Biochemist: Which surface of this Rhizobium glutaredoxin does the antibody Fv cover?

Structural biologist: A largely helical face with adjoining loops and a little strand, mixing charged and hydrophobic side chains. Every structure and binding outcome here is computed; none is measured.

Biochemist: The target sequence is MSTTQFTPIIYSKIGCPYCIKLRIFLLEAGLIDRVTFVEGKTPEEHDQLAEFLTKRIGRASFPTGEISPDNYLPESDDLVDHFASIGVVDPQKLPTYQAFSGALLPRLQEFYREYSELKKLQQAK

The starting Fv is VH: EVQLVESGGGLVQPGRSLKLSCLASGSTFSTLSLKWIRQAPGKGLEWVASISADDGYPYYADTVKGRFTISRDNARNTLYLQMTSLRSEDTALYYCAAGDSPRALLGIAFWGPGTVVTVSS VL: EIVLTQSPTTMAASPGEKVTLNCLASSSVNYVTWYQQKSGASPKLWIYGTSKLASGVPNRFSGSGSGTSYSLAISSMEAEDVATYYCLHKDYTPRLTFGAGTKLELK

Co-folded model of the target and the binder:
């Protein structure tokens, strides 16, 4: 272990709601400066990041954090838990994070499910 | 408030298969961090399997890897555990359990009453 | 892999006594979670984030610890506190690890 501190790296893709969930948490918790984001912004960049992660952890998952050298942690809730512990921050006391993760995100998942069901009904005509 | 109800347990012979179900209500199912925990008679709690809330990726304890399959059906608000090649060591009360997605530190906040699986010749 | 060793395995306490239950991790962890399980019932979340009481948990309960050593304490034992207490650690490779439990009995 070097005497220099390792800055955790968040592997992300643009438009991923779970990546945005983690980013909102880090911003509201005041921890955003403790990480570096590596974000795929084009299909080609996303494919490169997906291949990179697949070689390291056996699958492409976004977000995934490299929390120490070559130590990868997938799952947005686990990443929030990890950084909340480090920052001594309670995610339940962060109103913007709670509004997104506890209200908006579940509603988006419900709308997507309803849209998919309506599309199936239209195609069956 | 999340409610979880397991079903599908029973008496089966070694080497056979059984599929457990867990119906969830009282919350948006797709945001739940879902898992199976088991407890052998007179013993402690043992994690069996989890399924990612982000992308549905399954995770397994080493003792069940390759024999059990966790899956979820968001349209039916149901979590499943397909168990194959059952052994006497799999005899336990199987709990469906959920973490509260906005509160990552809890791990498991909600438990069902469990369904009994007995593997005996 | 992390192993959680709970001690004592069984403990008896009289009403009003101070109780301390221990959870020792085989290597350093960031926090533990505690569950209470009464005979014939599902476990209940009791203490999370090492020291935060779950909803409805009496203030006589407390949690503390860091690194490898964690504890659950009851400042004054009551009959309703009879249960088995499990510590849990969630590692960052999503494995959930429970201790074997401490059975707390009256007297």

Numbering runs sequentially along each chain. I'll mark binder residues VH or VL, leave target residues unmarked, and call the best design so far the template.

Suppose it acquires VH S101D + VH L106F + VL Y48F. VH Ser101 hydrogen-bonds to Lys21 and Asp77, while the other two make no steady contact. Which way would binding move?

Structural biologist: Sharply downward, most likely, with no reliable pose. Aspartate beside Asp77 could be repelled, but the three edits can't be separated.

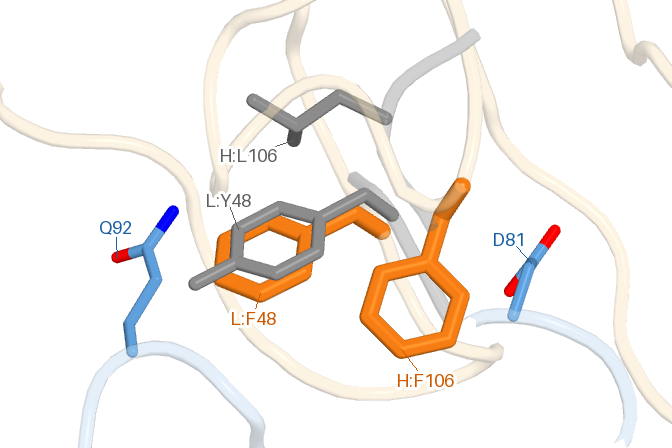
VH L106F and VL Y48F are overlaid on the template's pose near Asp81 and Gln92, with old side chains gray, new ones orange and target residues blue. Here and below, any dashes link polar atoms that lie close in one sampled model; only those that persist from model to model count as bonds in the text.

Biochemist: VH Ser52, in CDR-H2, hydrogen-bonds to Glu75. What does VH S52W do to engagement?

Structural biologist: It probably weakens it greatly, and the Fv finds no convincing placement. Tryptophan may be too bulky to stand in for a small hydroxyl.

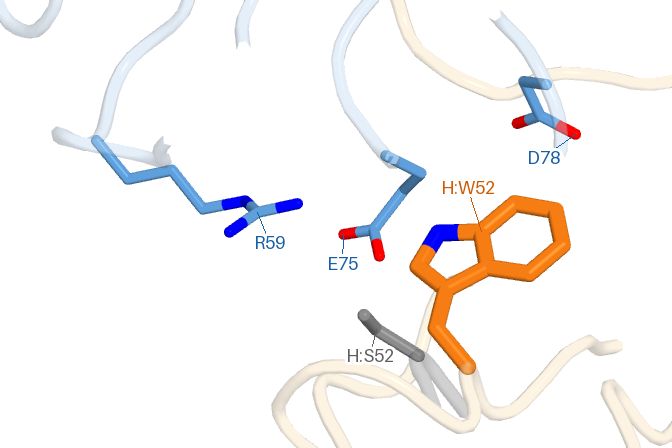
VH S52W is shown with Arg59, Glu75 and Asp78.

Biochemist: Assume VH Y57E + VH S101L + VH R103H. VH Tyr57 lies against Arg59, VH Ser101 bonds to Lys21 and Asp77, and VH Arg103 rests on Gln92. Is binding predicted to drop?

Structural biologist: Yes, steeply, leaving no trustworthy pose. Leucine can't make serine's side-chain hydrogen bonds, though either accompanying edit could also contribute.

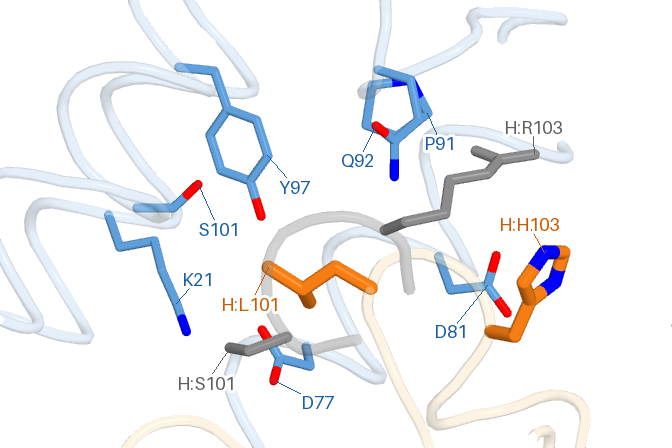
VH S101L and VH R103H appear with nearby residues including Lys21, Asp77 and Gln92.

Biochemist: VH Asp55 forms a salt bridge with Arg59 but sits near the like-charged Glu75. Might VH D55H bind more poorly?

Structural biologist: Yes, much poorer binding is expected, and the pose becomes uncertain. I infer that the salt bridge is worth more than any relief from repulsion.

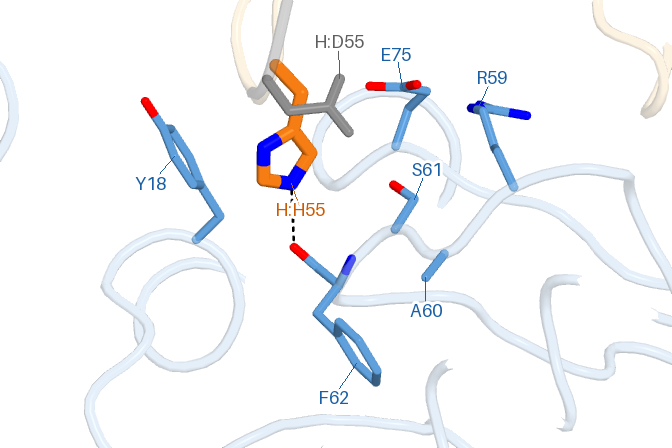
VH D55H is shown among residues including Arg59, Phe62 and Glu75.

Biochemist: VL Lys90, in CDR-L3, makes a salt bridge with Asp78. Where would VL K90P take binding?

Structural biologist: Far down, most likely, with no dependable complex. Proline removes the charge and constrains the backbone, and either could matter.

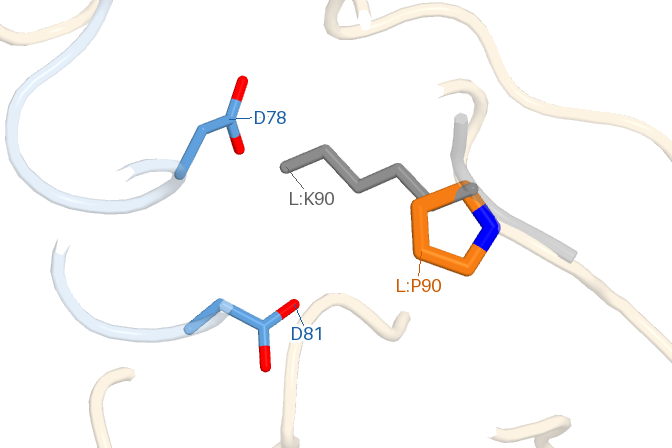
VL K90P is overlaid on the template's pose beside Asp78 and Asp81.

Biochemist: VH Asp54 contacts Tyr18 and Ser76, hydrogen-bonds to Ser76's side chain and backbone, and lies near Glu75. What do you predict for VH D54E?

Structural biologist: Probably stronger engagement, so it becomes the template. Glutamate keeps those interactions and also packs against Glu75, while VL Tyr48 gains a hydrogen bond to Gln92. The extra methylene may allow a closer fit despite the neighboring negative charge.

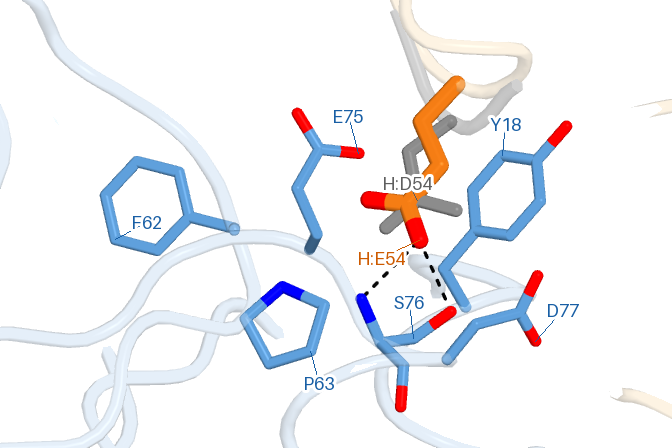
VH D54E is shown with residues including Tyr18, Glu75 and Ser76.

Biochemist: Take VH Y57N + VL Y31S + VL K52R. VH Tyr57 covers Arg59, VL Tyr31 lies on Asp81 and Ser85, and VL Lys52 grazes Asp90. Does predicted binding fall?

Structural biologist: Yes, a long way, and no clear pose emerges. Losing two aromatic packing surfaces is a plausible cause, but no edit is isolated.

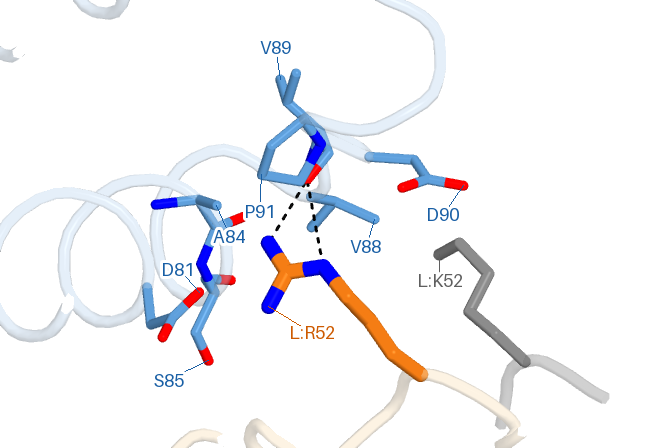
VL K52R is shown near residues including Asp81, Ser85 and Asp90.

Biochemist: Would you expect poorer binding from VH Y59R + VH R103G + VL Y92F? VH Tyr59 hydrogen-bonds to Arg59 and Glu75, VH Arg103 now only brushes Gln92 and Gln98, and VL Tyr92 sits on Ile67 and Leu73.

Structural biologist: Yes, it should bind far worse, and its placement is unresolved. The new arginine might repel Arg59, and glycine could loosen CDR-H3, but the blame can't be assigned.

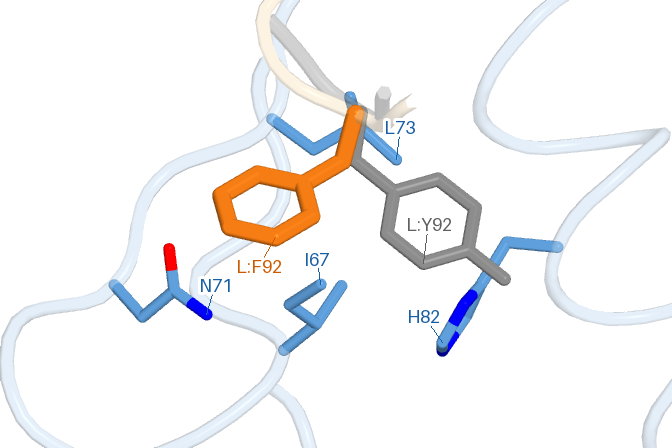
VL Y92F is shown with Ile67, Asn71, Leu73 and His82.

Biochemist: VH S52N puts an amide in place of the hydroxyl that bonds to Glu75. Which direction does binding go?

Structural biologist: Steeply downward, most likely, without a credible pose. Asparagine can donate hydrogen bonds too, so, together with the tryptophan result, this suggests a need for serine's size or geometry.

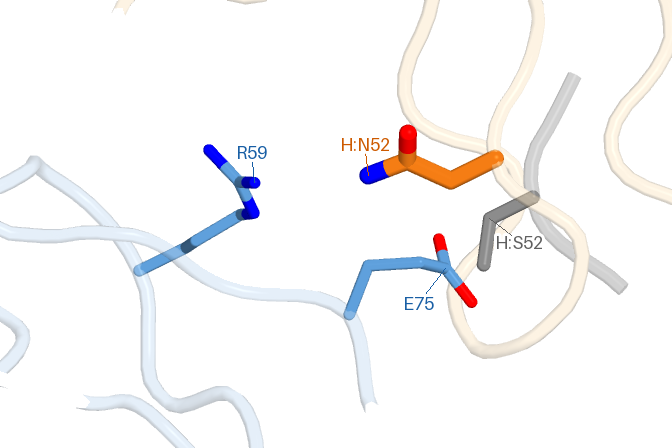
VH S52N is shown beside Arg59 and Glu75.

Biochemist: VH Arg103, in CDR-H3, makes only glancing contact with Gln92 and Gln98. What follows from VH R103Q?

Structural biologist: Probably weaker engagement. Glutamine brushes the same pair, and VH Leu106 picks up Ser85, but VH Thr28 leaves Pro106 and VL Tyr48 loses its bond to Gln92. The local contacts don't explain it; perhaps the whole Fv shifts a little.

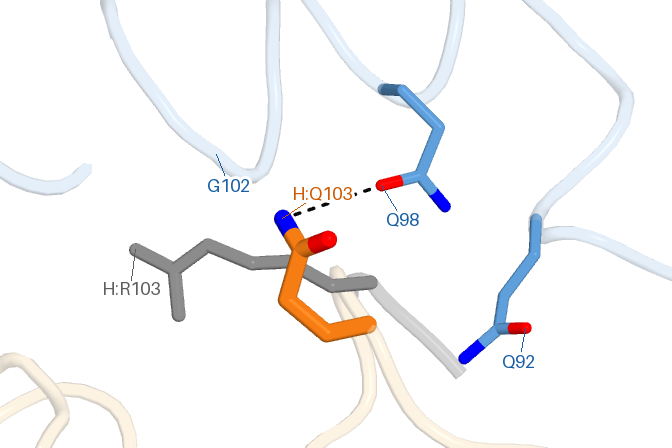
VH R103Q is shown with Gln92, Gln98 and Gly102.

Biochemist: Assume VH S52N + VL Y31W + VL Y92N. The old residues contact Glu75, Asp81 and Ser85, and Ile67 and Leu73, respectively. Is a drop predicted?

Structural biologist: Yes, a large one, with no settled pose. VH S52N does that alone, so this says little about either VL edit.

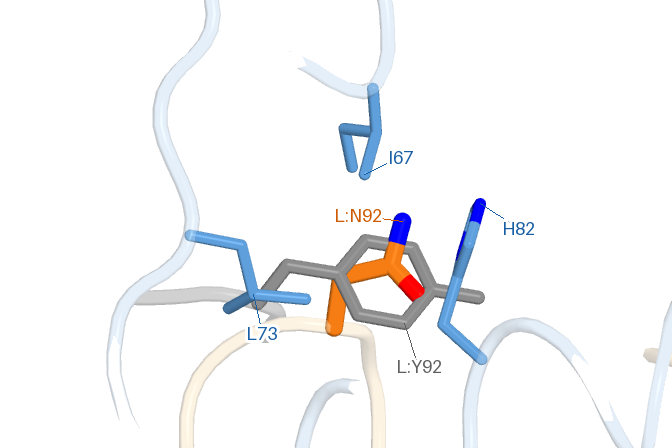
VL Y92N is shown with Ile67, Leu73 and His82.

Biochemist: VH Tyr59 packs against Glu75 and hydrogen-bonds to both it and Arg59. Might VH Y59I bind more poorly?

Structural biologist: Yes, poorer binding is expected, and the pose is in doubt. Isoleucine has neither ring nor hydroxyl, which probably makes it a poor partner for that charged pair.

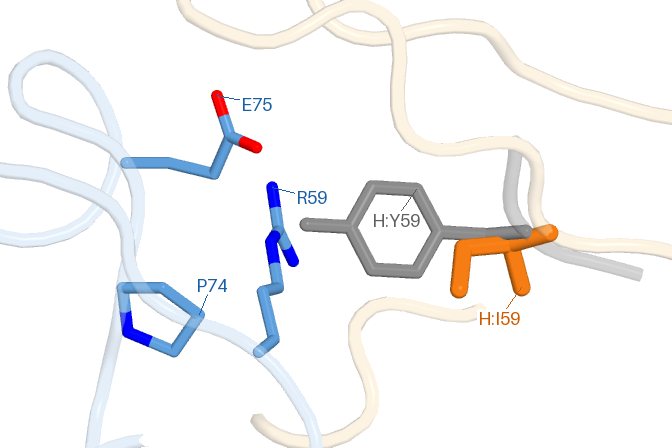
VH Y59I is shown with Arg59, Pro74 and Glu75.

Biochemist: Suppose the template acquires VH T31L + VH A104G + VL Y31W. VH Thr31 touches Pro106, VH Ala104 has no steady partner in this template, and VL Tyr31 lies on Asp81 and Ser85. How does binding move?

Structural biologist: Upward, most likely, and all three edits carry forward. VH Leu31 reaches Tyr18, Leu105, Pro106 and Gln109. The glycine makes no steady contact, and the tryptophan only skims Asp81 and Ser85. Elsewhere, VL Lys52 settles against Asp90 and VL Tyr92 hydrogen-bonds to His82. Leucine filling out a largely hydrophobic patch is an appealing explanation, but the credit belongs to the set.

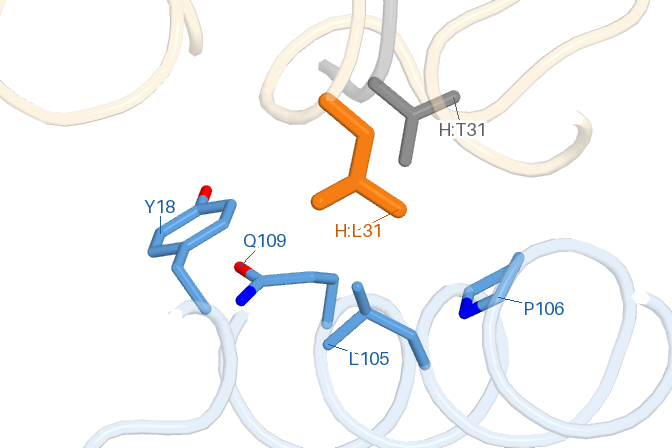
VH T31L is shown with Tyr18, Leu105, Pro106 and Gln109.

Biochemist: VH Ser52 still bonds to Glu75. What does VH S52N do on this template?

Structural biologist: It probably gives much weaker engagement, again without a reliable pose. The changes elsewhere apparently don't relax the preference for serine.

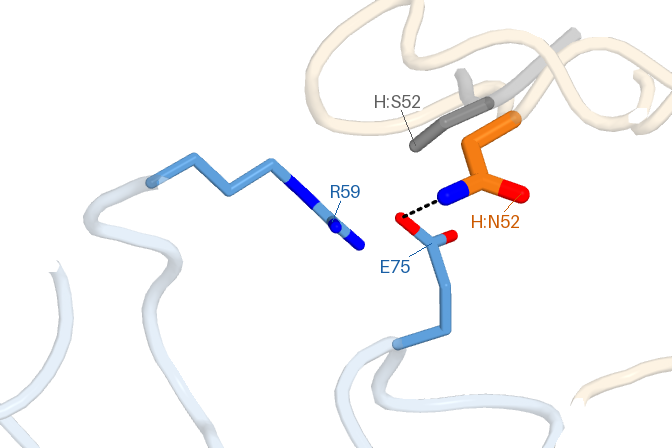
VH S52N is shown next to Arg59 and Glu75.

Biochemist: Consider the reversions VH L31T + VH E54D + VH G104A. The leucine spans Tyr18, Leu105, Pro106 and Gln109, the glutamate contacts Tyr18, Glu75 and Ser76, and the glycine has no steady contact. Would predicted binding drop?

Structural biologist: Yes, considerably. Threonine retains only Pro106, aspartate stops packing on Glu75, and alanine grazes Asp77, Val80, Asp81 and Pro91. New backbone hydrogen bonds, from VH Ala53 to Tyr18 and VH Ser101 to Tyr97, don't appear to compensate. That supports the template's three VH residues as a group, though only the glutamate has been assessed alone.

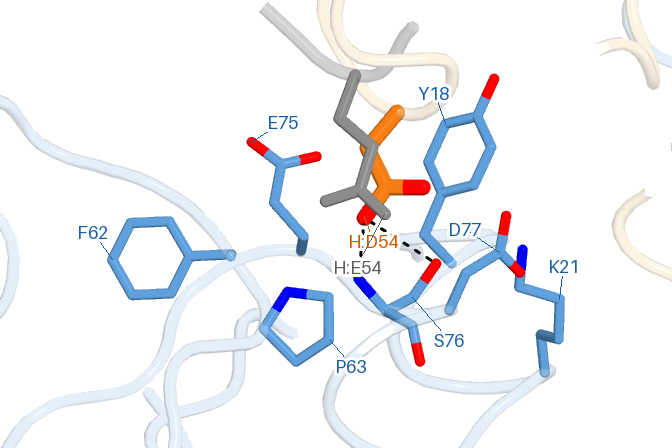
VH E54D is shown with residues including Tyr18, Glu75 and Ser76.

Biochemist: VL Tyr48 is a framework residue resting on Gln92. Might VL Y48R bind more poorly?

Structural biologist: No, it should bind far better, and it becomes the template. Arginine keeps the packing on Gln92, hydrogen-bonds to it and forms a salt bridge with Asp90. VH Ser101 also gains packing on Lys21 and a backbone bond to Tyr97, and VL Asn30 meets Ser85. A long, positive side chain seems to exploit an acid that tyrosine leaves unpaired.

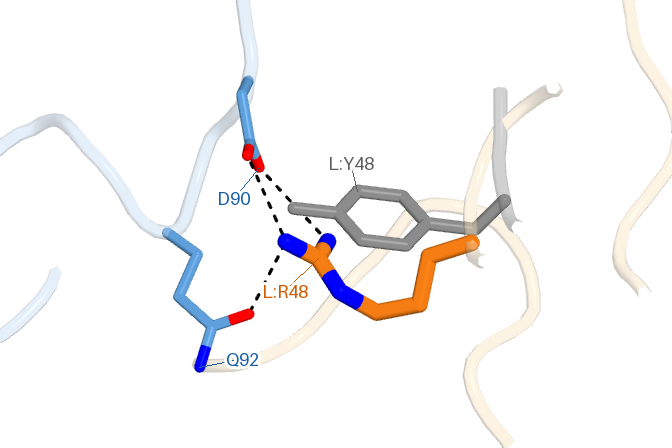
VL Y48R is shown with Asp90 and Gln92.

Biochemist: VH Tyr57 lies against Arg59. Where would VH Y57S send binding?

Structural biologist: Well down, most likely. Serine still touches Arg59 and even hydrogen-bonds to it, and VH Arg103 packs on Gln92, but VH Ser101 loses its packing on Lys21 and VL Tyr92 its bond to His82. An aromatic face probably suits that arginine better than a small polar group, consistent with the combinations containing glutamate or asparagine here.

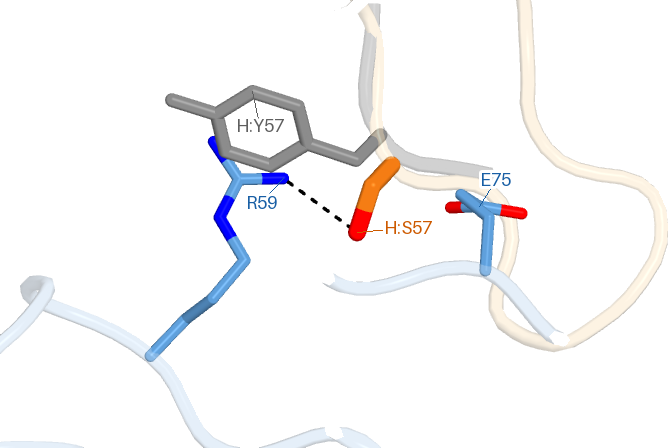
VH Y57S is shown with Arg59 and Glu75.

Biochemist: Which design comes out best overall?

Structural biologist: The one carrying VH T31L + VH D54E + VH A104G + VL Y31W + VL Y48R. It has a confidently modelled interface and is predicted to bind far better than the start.

Its sequence is VH: EVQLVESGGGLVQPGRSLKLSCLASGSTFSLLSLKWIRQAPGKGLEWVASISAEDGYPYYADTVKGRFTISRDNARNTLYLQMTSLRSEDTALYYCAAGDSPRGLLGIAFWGPGTVVTVSS VL: EIVLTQSPTTMAASPGEKVTLNCLASSSVNWVTWYQQKSGASPKLWIRGTSKLASGVPNRFSGSGSGTSYSLAISSMEAEDVATYYCLHKDYTPRLTFGAGTKLELK

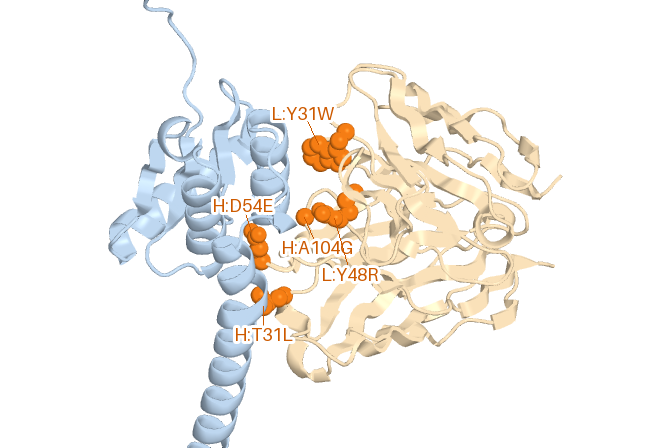
The final complex is shown with the target pale blue, the binder pale orange and side chains that differ from the start as orange spheres.

Biochemist: So what does this target want from a binder?

Structural biologist: Around Arg59, Glu75 and Ser76, the predictions favor a closely matched CDR-H2: small VH Ser52, acidic VH Glu54 and VH Asp55, and aromatic VH Tyr57 and VH Tyr59. They favor positive partners for two target acids, VL Lys90 for Asp78 and the framework's VL Arg48 for Asp90. VH Arg103 is preferred to glutamine despite its slight contact.

With less certainty, because these positions change only in combinations, they favor hydrophobic VH Leu31 against Tyr18, Leu105 and Pro106, polar VH Ser101 at Lys21 and Asp77, and aromatic VL Tyr92 over Ile67, Leu73 and His82. What VH Gly104 and VL Trp31 contribute individually remains unclear.

The predictions argue against enlarging VH Ser52, giving up the salt bridges to Arg59 or Asp78, or replacing those CDR-H2 tyrosines with smaller residues, even one that adds a hydrogen bond.